The target is acyl-CoA-binding protein-like isoform X1 from Nicrophorus vespilloides.

Target sequence: MTTLEARFDAACSLAKTFVIRPPDSQLLEIYSLYKQATIGDVDKSGKMNDPIAKAKWEAWNKKKGMSKEDAKKKYVSIIEEMAKAQK

Starting minibinder sequence: PRTAAEILISMSIQFFLADPGEVSEESLEELLSLFEEHKGELSKEQSYNVKYSLVFLLKAFLDSDEDVEGMSDDERYEVYKEQYRRRKKRKRR

Computed backbone of the complex, before any changes:
């Protein structure tokens, strides 16, 4: 396991400890970075009736082209920053 | 040790971040059951946040859109919760 992989896994675990709900904009940002980091570019499935599903797809689509490595780095950075607001 | 409110908020965050196909029916039922048991311990804002995640998941699981113009968040939750309970009874037949 690389150092980046270890930090990414730690950030995922840290996010599970959140007990103060971040604003939707922050939730969408970490969602999109997580999906880009683990899957990569989003599929062309933008036809959604649900506003939350649509917002999630749009956020992920904005990360299109970002490497999995860069997405993991950005995810770690923002999770660590968000954790400061948790207690 | 976490309070019931902290557990429910944490679960609601994780369910928002997950795609519906990644959430098991068991996990959905756990959040629903815990919320119904402990909702009196939540602030109004916390309660709305949990309902928000529950409605999102219930709609996706049921593959249903029962939204009516002018529905409050409380009304939406009750509608989808009832549909889920009815579907569960049909599966037990």
């Amino acid at each position: 396991m690389t150092t980046l992989e270890a930090r990414f896994d730690a950030a995922c675990s840290l996010a599970k400890t959140f007990v103060i709900r971040p604003p939707d904009s922050q939730l969408l940002e970490i969602y999109s970075l997580y999906k880009q980091a683990t899957i990569g570019d989003v599929d062309k499935s933008g036809k959604m009736n649900d506003p939350i599903a649509k917002a999630k797809w749009e956020a992920w689509n904005k990360k299109k082209g970002m490497s999995k490595e860069d997405a993991k780095k950005k995810y770690v950075s923002i999770i660590e920053e968000m954790a400061k607001a948790q207690k | 040790p976490r309070t019931a409110a902290e557990i429910l908020i944490s679960m609601s965050i994780q369910f928002f971040l997950a795609d519906p196909g990644e959430v098991s029916e068991e996990s959905l039922e756990e959040l629903l059951s815990l919320f119904e048991e402990h909702k009196g311990e939540l602030s109004k804002e916390q309660s709305y946040n949990v309902k928000y995640s529950l409605v999102f998941l219930l709609k996706a699981f049921l593959d249903s859109d029962e939204d009516v113009e002018g529905m409050s968040d409380d009304e939406r939750y009750e509608v989808y919760k009832e549909q889920y309970r009815r579907r569960k009874k049909r599966k037990r037949r």

However plausible they look, the structures and binding effects described here are all computed, not measured.

## Candidate 1

The starting binder receives p.Ala18Gln, p.Phe56Tyr, p.Lys59Arg and p.Asp73Asn. On helix 3, Phe56 lies against target Asp50, Ile52, Ala53 and Lys56, and Lys59 pairs with target Asp50. Loop residue Ala18 hydrogen-bonds to target Lys56 through its backbone, while Asp73 has no steady partner.

Once these substitutions are made, the binder is predicted to grip the target more tightly. Tyr56 loses target Ala53 but gains a hydrogen bond to target Lys56, and Gln18 and Arg59 preserve the old interactions. The added hydroxyl may help, though it is not tested alone. This candidate becomes the template, the best design so far, on which further substitutions are made.

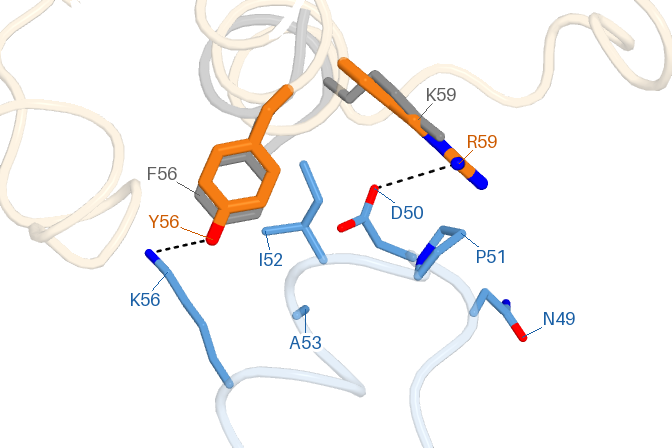
Substitutions p.Phe56Tyr and p.Lys59Arg, with old side chains gray, new ones orange, and target residues including Asp50, Ile52 and Lys56 blue. Here and below, any dashes link polar atoms that lie close in one sampled model; the text counts only contacts that most of the models share.

## Candidate 2

Here p.Glu6Leu, p.Ile9Ala and p.Ile13Leu on helix 1 accompany the reversion p.Tyr56Phe. Glu6 touches target Val19, Ile9 spans target Val19, Ile20 and Arg21, and Ile13 meets target Phe18, Arg21 and Pro22.

For predicted binding, the combination is very harmful. Ala9 reaches only target Val19, Leu13 exchanges target Arg21 for Leu27, and Phe56 lacks the tyrosine's hydrogen bond. Altered packing and the missing hydroxyl could both contribute.

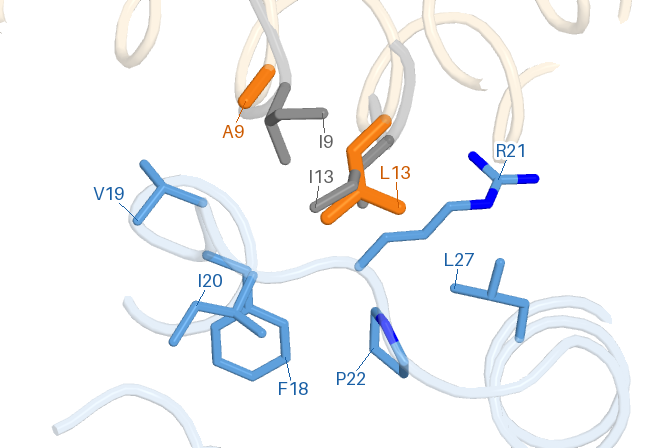
Substitutions p.Ile13Leu and p.Ile9Ala with target Phe18 through Pro22 and Leu27.

## Candidate 3

Two aromatic rings arrive with p.Ile9Phe and p.Asp19Tyr. Ile9 rests on the target's Val19–Arg21 loop, while binder Asp19 hydrogen-bonds to target Tyr31 and forms a salt bridge with target Lys35.

Owing to this pair, the modelled complex weakens greatly. No reliable bound arrangement emerges, so contacts cannot explain the result. Crowding and the loss of a negative charge are both possibilities.

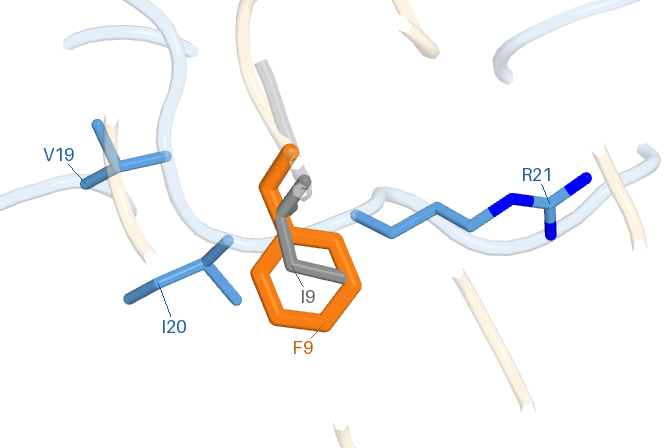
Substitution p.Ile9Phe with target Val19, Ile20 and Arg21.

## Candidate 4

This candidate carries p.Gln14Asp, p.Phe16Asn, p.Leu17Phe and p.Arg59His. Gln14 bonds to the backbone of target Ala15, and Arg59 pairs with target Asp50. At the end of helix 1, Phe16 contacts target Leu27, Leu28, Ile52 and Lys56, and Leu17 contacts target Leu27, Ile30 and Tyr31.

The mutant is expected to bind far less avidly than the template. The binder shifts, losing the bond to target Ala15 and the salt bridge to target Asp50. Asn16 hydrogen-bonds to target Lys56 but replaces none of the ring's packing, probably a poor trade on so nonpolar a patch.

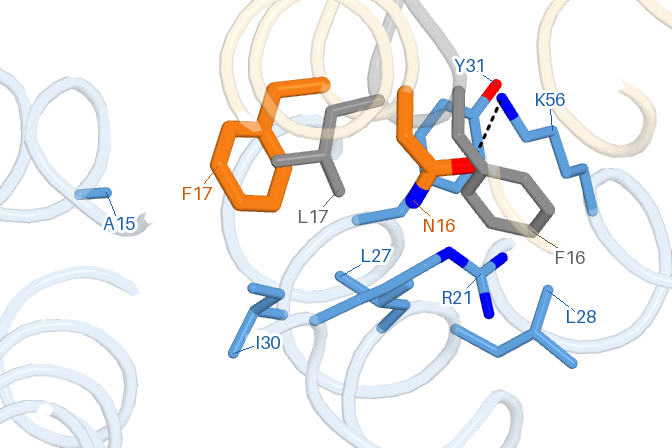
Substitutions p.Phe16Asn and p.Leu17Phe with target Leu27, Leu28, Ile30, Tyr31 and Lys56.

## Candidate 5

Helix 3 takes p.Asn49Phe and p.Tyr52Arg. Both old residues touch target Arg21, and Tyr52 also meets target Ile52 and hydrogen-bonds to target Asp24.

Note on this pair: predicted binding goes up. Phe49 reaches target Leu27 as well as Arg21. Arg52 keeps target Ile52 and forms a salt bridge with target Asp24, although it approaches the positive charge of target Arg21. The added nonpolar surface and charge pairing plausibly outweigh that repulsion. Both substitutions enter the template.

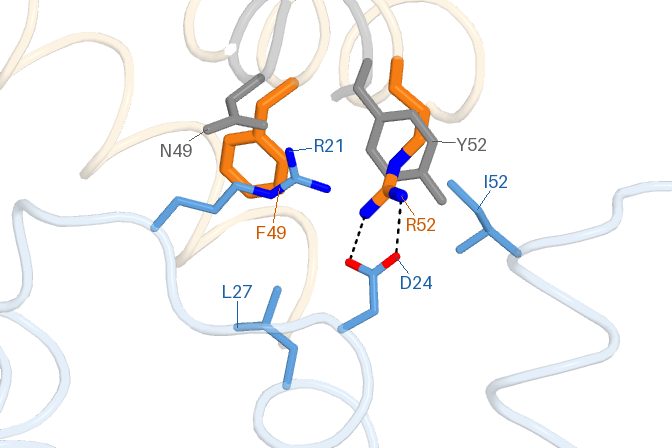
Substitutions p.Tyr52Arg and p.Asn49Phe with target Arg21, Asp24, Leu27 and Ile52.

## Candidate 6

With p.Glu6Lys and p.Ile13Lys, helix 1 gains positive charge. In the template, Glu6 touches target Val19, and Ile13 sits against target Phe18 and Pro22.

For these substitutions, the model expects binding to fall sharply. Lys6 only grazes target Val19. Lys13 keeps its neighbours and bonds to the backbone of target Ala15, while binder Gln14 loses that bond. Placing a charge in nonpolar surroundings probably costs more than it returns.

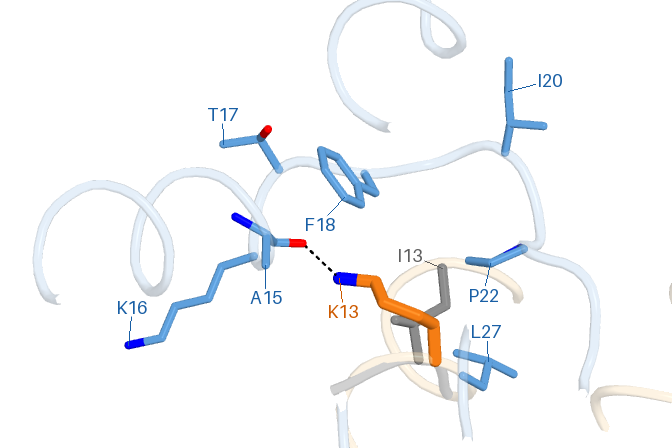
Substitution p.Ile13Lys with target Ala15, Phe18 and Pro22.

## Candidate 7

Substitutions p.Glu69Ser and p.Lys88Arg alter a loop and helix 4, at positions without lasting target contact.

Once they are made, the binder is predicted to grip about as tightly as the template does. Neither new residue engages the target, which likely explains the tie. The template is kept.

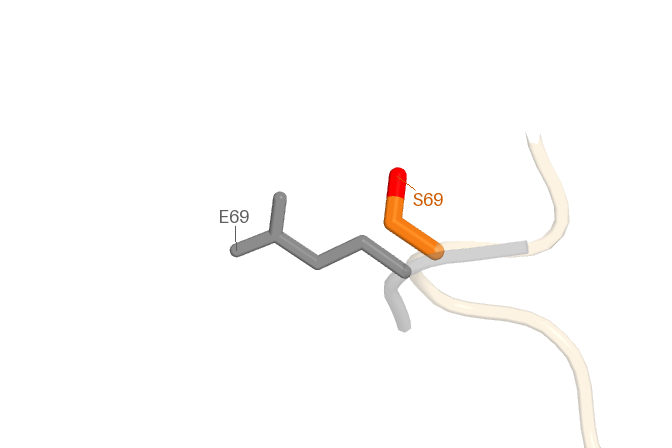
Substitution p.Glu69Ser, with no target residue near enough to draw.

## Candidate 8

The substitutions are p.Glu6Arg, p.Phe16Ala, p.Leu17Phe and p.Glu22Lys. Glu6 touches target Val19, Phe16 covers the patch around target Leu27 and Leu28, Leu17 meets target Ile30 and Tyr31, and loop residue Glu22 pairs with target Lys35.

For computed binding, this set is severely harmful. Ala16 retains only the backbone bond to target Lys56, and Lys22 loses the salt bridge. Arg6 still touches target Val19, and Phe17 swaps target Tyr31 for Leu27. As in candidate 4, removing the Phe16 ring is a likely cost.

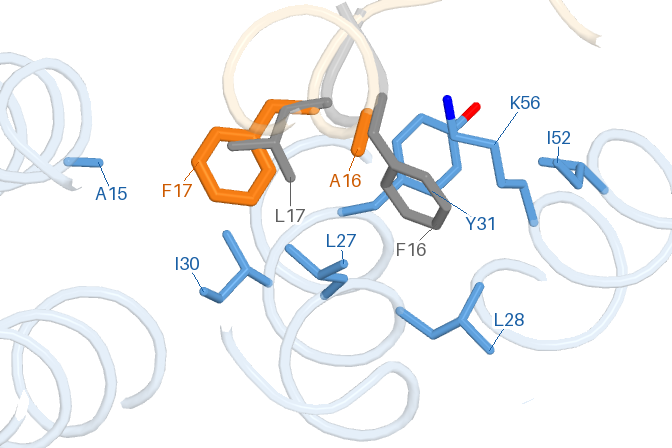
Substitutions p.Phe16Ala and p.Leu17Phe with target Leu27, Leu28, Ile30, Tyr31 and Ile52.

## Candidate 9

This candidate combines p.Ile9Met, p.Ile13Thr, p.Phe16Leu and p.Tyr56Thr. The isoleucines line the target's Phe18–Pro22 loop, and both aromatic residues contact target Ile52 and Lys56.

Owing to these changes, the predicted complex weakens greatly. The binder cannot be placed with confidence, leaving no contacts to interpret. Shrinking several packing residues together may remove too much complementary surface.

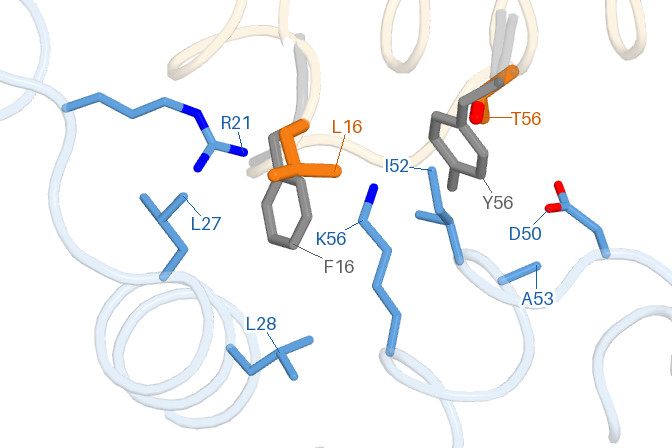
Substitutions p.Phe16Leu and p.Tyr56Thr with target Leu27, Leu28, Ile52 and Lys56.

## Candidate 10

Next come p.Pro1Ser, p.Ile9Gln, p.Tyr48Asp and p.Leu57Ile. Ile9 lies along target Val19 to Arg21, Tyr48 grazes target Arg21, and the other two make no steady contact.

The mutant is expected to bind less avidly than the template. Gln9 only brushes the target loop, Asp48 finds no partner, and binder Arg52 loses target Ile52. Reduced packing may be responsible, but the loss cannot be assigned to one substitution.

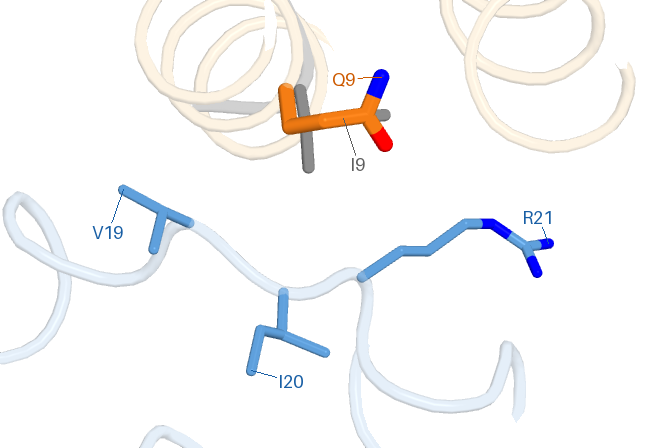
Substitution p.Ile9Gln with target Val19, Ile20 and Arg21.

## Candidate 11

Substitutions p.Glu69Ser and p.Gly70Asp change adjacent loop residues, neither in steady contact with the target.

Note on these changes: modelled binding stays put. Ser69 and Asp70 also remain unengaged, so this loop probably contributes little to the interface. Neither is carried forward.

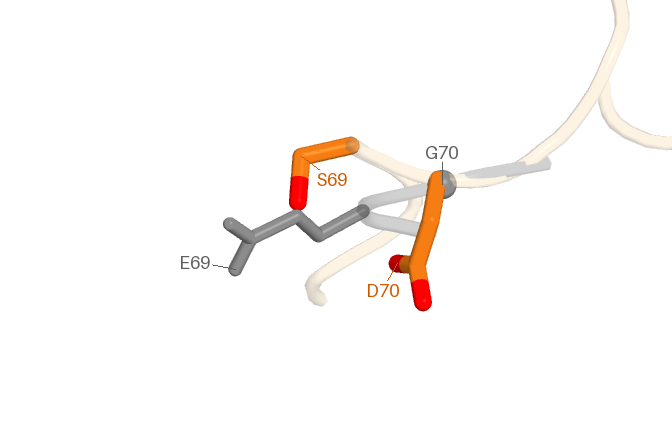
Substitutions p.Glu69Ser and p.Gly70Asp, with no target residue close enough to show.

## Candidate 12

Now p.Glu69Ser is paired with p.Ser27Glu on helix 2. Neither original residue holds on to the target.

For this pair, the model expects binding to hold. The replacements gain no partners, and moving a negative charge between these sites seems immaterial. The template is unchanged.

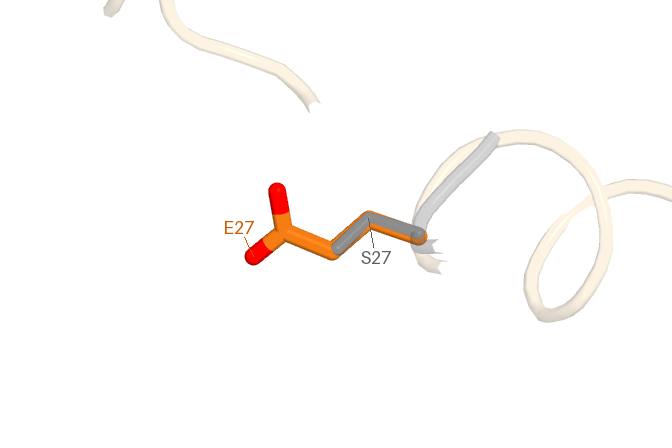
Substitution p.Ser27Glu, with no target residue in drawing range.

## Candidate 13

The binder receives p.Glu6Ala, p.Ser10Asp, p.Phe15Tyr and p.Asp19Ser. Glu6 touches target Val19, Ser10 bonds to the backbone of target Phe18, Phe15 grazes target Lys56, and Asp19 engages target Tyr31 and Lys35.

Once these are made, the binder is predicted to grip much more loosely. Ala6 keeps its contact, and Tyr15 has none. Asp10 gives up the backbone bond and rests on target Lys16, while Ser19 loses both polar partners. Together with candidate 3, this suggests that binder Asp19 matters, though Asp10 may also fit poorly.

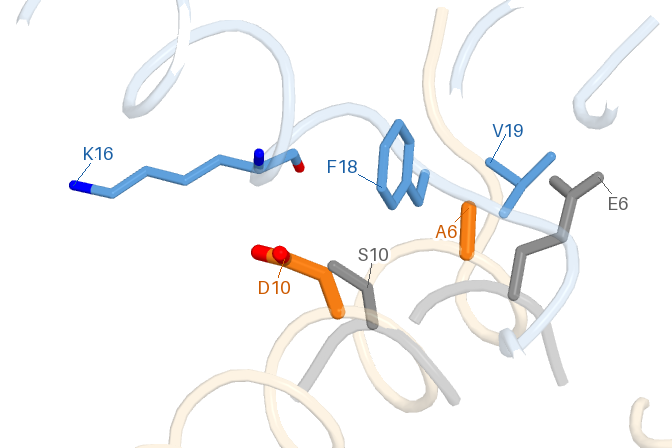
Substitutions p.Ser10Asp and p.Glu6Ala with target Lys16, Phe18 and Val19.

## Candidate 14

This set comprises p.Arg2Leu, p.Ile9Gln, p.Gln14Glu and p.Val23Ile. Arg2 touches target Val19, Ile9 spans target Val19 to Arg21, and Gln14 engages target Ala15 and Lys16. Val23 has no steady partner.

For predicted binding, the set is inconsequential, and it is not adopted. Leu2 keeps target Val19, while Gln9 and Glu14 make only glancing contact. Binder Ser12 gains a hydrogen bond to target Arg21, and binder Ile13 settles against the same residue, perhaps compensating. Neither Ile9 nor Gln14 appears indispensable.

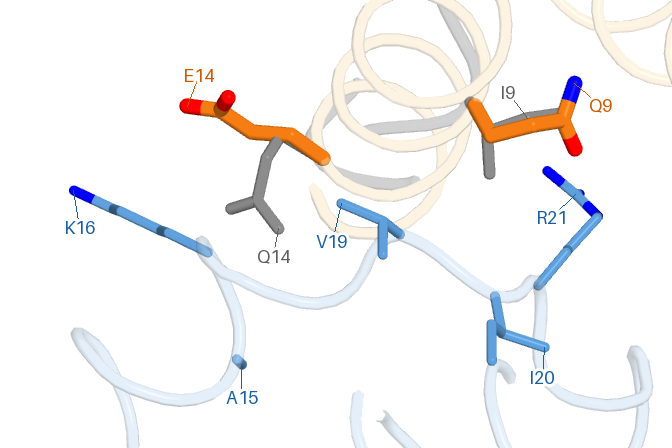
Substitutions p.Ile9Gln and p.Gln14Glu with target Ala15, Lys16, Val19 and Arg21.

## Candidate 15

Here p.Ile9Gln joins p.Gln18Asp, p.Arg52Leu and p.Asp63Leu. Ile9 lies on the target loop, Gln18 bonds through its backbone to target Lys56, and Arg52 contacts target Asp24 and Ile52. Asp63 is unengaged.

Owing to these substitutions, the computed complex weakens. Gln9 again makes scant contact, and Asp18 keeps the backbone bond. Leu52 still meets target Ile52 but cannot pair with target Asp24. Since Gln9 is tolerated in candidate 14, the missing salt bridge is a reasonable suspect.

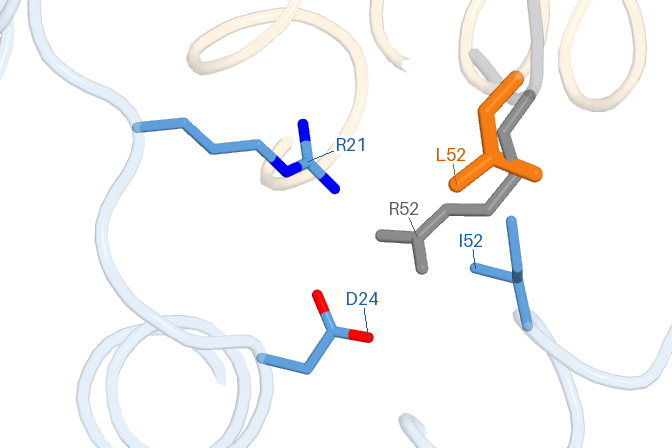
Substitution p.Arg52Leu with target Arg21, Asp24 and Ile52.

## Candidate 16

The substitutions are p.Arg2Leu and p.Ser10Ala. Arg2 leans on target Val19, and Ser10 hydrogen-bonds to the backbone of target Phe18.

The mutant is expected to bind much as the template does, and the template stays. Leu2 preserves its contact, while Ala10 merely brushes target Phe18 and Val19. The serine's bond apparently adds little, perhaps because water satisfies the same groups in the unbound proteins.

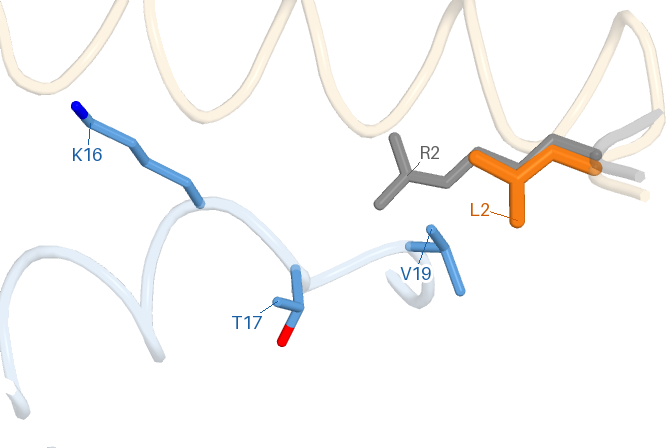
Substitution p.Arg2Leu with target Lys16, Thr17 and Val19.

## Candidate 17

This candidate pairs p.Leu17Phe with p.Glu22Gln. Leu17 sits against target Ile30 and Tyr31, and Glu22 forms a salt bridge with target Lys35.

Note on this combination: predicted binding stays put, as does the template. Phe17 contacts target Leu27 and Ile30, while Gln22 disengages. Position 17 seems to accept either nonpolar side chain, and the bridge may be dispensable because binder Asp19 also pairs with target Lys35. This points away from Phe17 as the main problem in candidates 4 and 8.

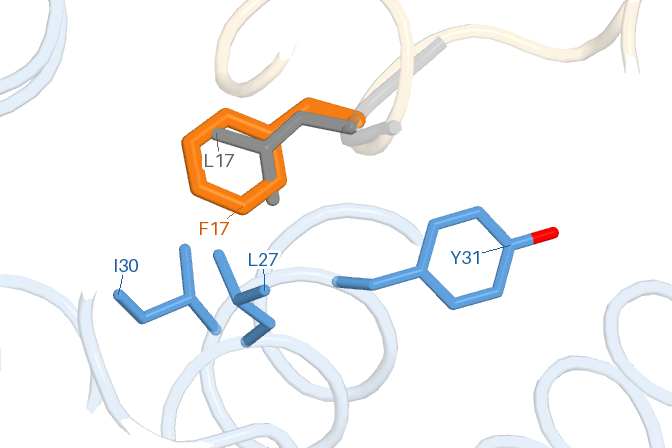
Substitution p.Leu17Phe with target Leu27, Ile30 and Tyr31.

## Candidate 18

The template receives p.Glu6His, p.Phe16Tyr, p.Tyr48Ile and p.Phe49Tyr. Glu6 touches target Val19, and Tyr48 grazes target Arg21. Phe16 contacts target Leu27, Leu28, Ile52 and Lys56, while Phe49 meets target Arg21 and Leu27.

For this set, the model expects binding to fall. His6 keeps its contact, and Ile48 makes none. Tyr16 loses its packing against target Lys56 but keeps the backbone bond, and Tyr49 loses target Leu27. Added hydroxyls may suit this largely nonpolar surface poorly.

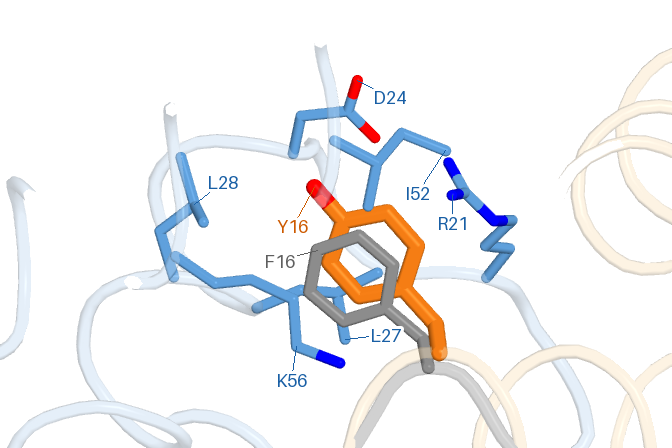
Substitution p.Phe16Tyr with target Leu27, Leu28, Ile52 and Lys56.

## Candidate 19

The substitutions are p.Gln14Asp, p.Phe16Tyr, p.Phe49Val and p.Asp65Tyr. Gln14 bonds to target Ala15, both phenylalanines converge on target Leu27, and Asp65 has no steady contact.

Once these are made, the binder is predicted to grip far more loosely than the template does. Asp14 loses the hydrogen bond, Tyr16 no longer packs against target Leu28 or Lys56, and Val49 falls short of target Leu27. Thinner coverage of the nonpolar patch is a likely contributor.

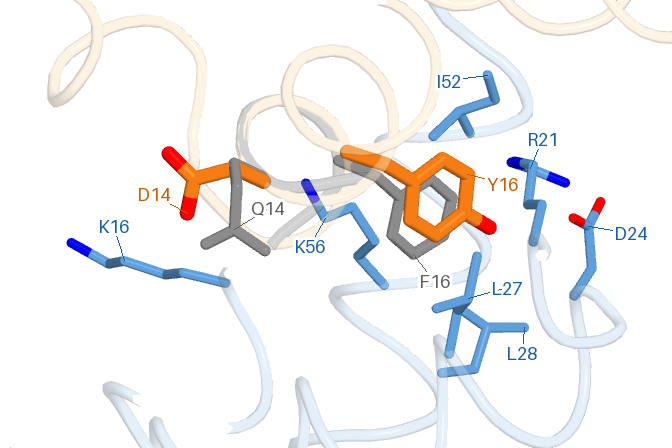
Substitutions p.Phe16Tyr and p.Gln14Asp with target Lys16, Leu27, Leu28 and Ile52.

## The resulting design

The best design overall is candidate 5, predicted to bind far better than the starting binder. It carries p.Ala18Gln, p.Asn49Phe, p.Tyr52Arg, p.Phe56Tyr, p.Lys59Arg and p.Asp73Asn.

Final sequence: PRTAAEILISMSIQFFLQDPGEVSEESLEELLSLFEEHKGELSKEQSYFVKRSLVYLLRAFLDSDEDVEGMSNDERYEVYKEQYRRRKKRKRR

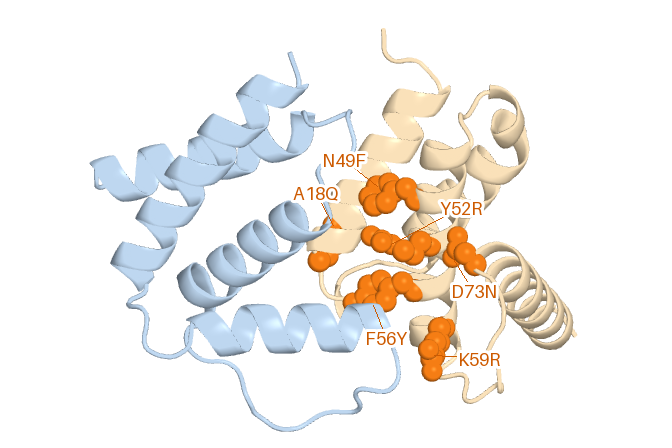
The whole final complex, with the target pale blue, the binder pale orange, and side chains that differ from the start as orange spheres.

## What this target wants

The predictions favor a nonpolar centre: binder Ile13 against target Phe18 and Pro22, Phe16 across target Leu27, Leu28 and Ile52, Phe49 on target Arg21 and Leu27, and leucine or phenylalanine at position 17 beside target Ile30. Around it they favor matched polar partners: binder Asp19 for target Tyr31 and Lys35, Arg52 for target Asp24, Tyr56 for target Lys56, and a positive residue at 59 for target Asp50. Because substitutions always come in groups, these individual roles remain inferences.

Binder positions 2, 9, 10, 14 and 22 tolerate certain replacements, and changes confined to sites outside the interface bring no predicted gain. The predictions argue against shrinking or adding a hydroxyl to binder Phe16 or Phe49, placing polar residues at position 13, removing the charges at 19 and 52, and disturbing several packing residues at once.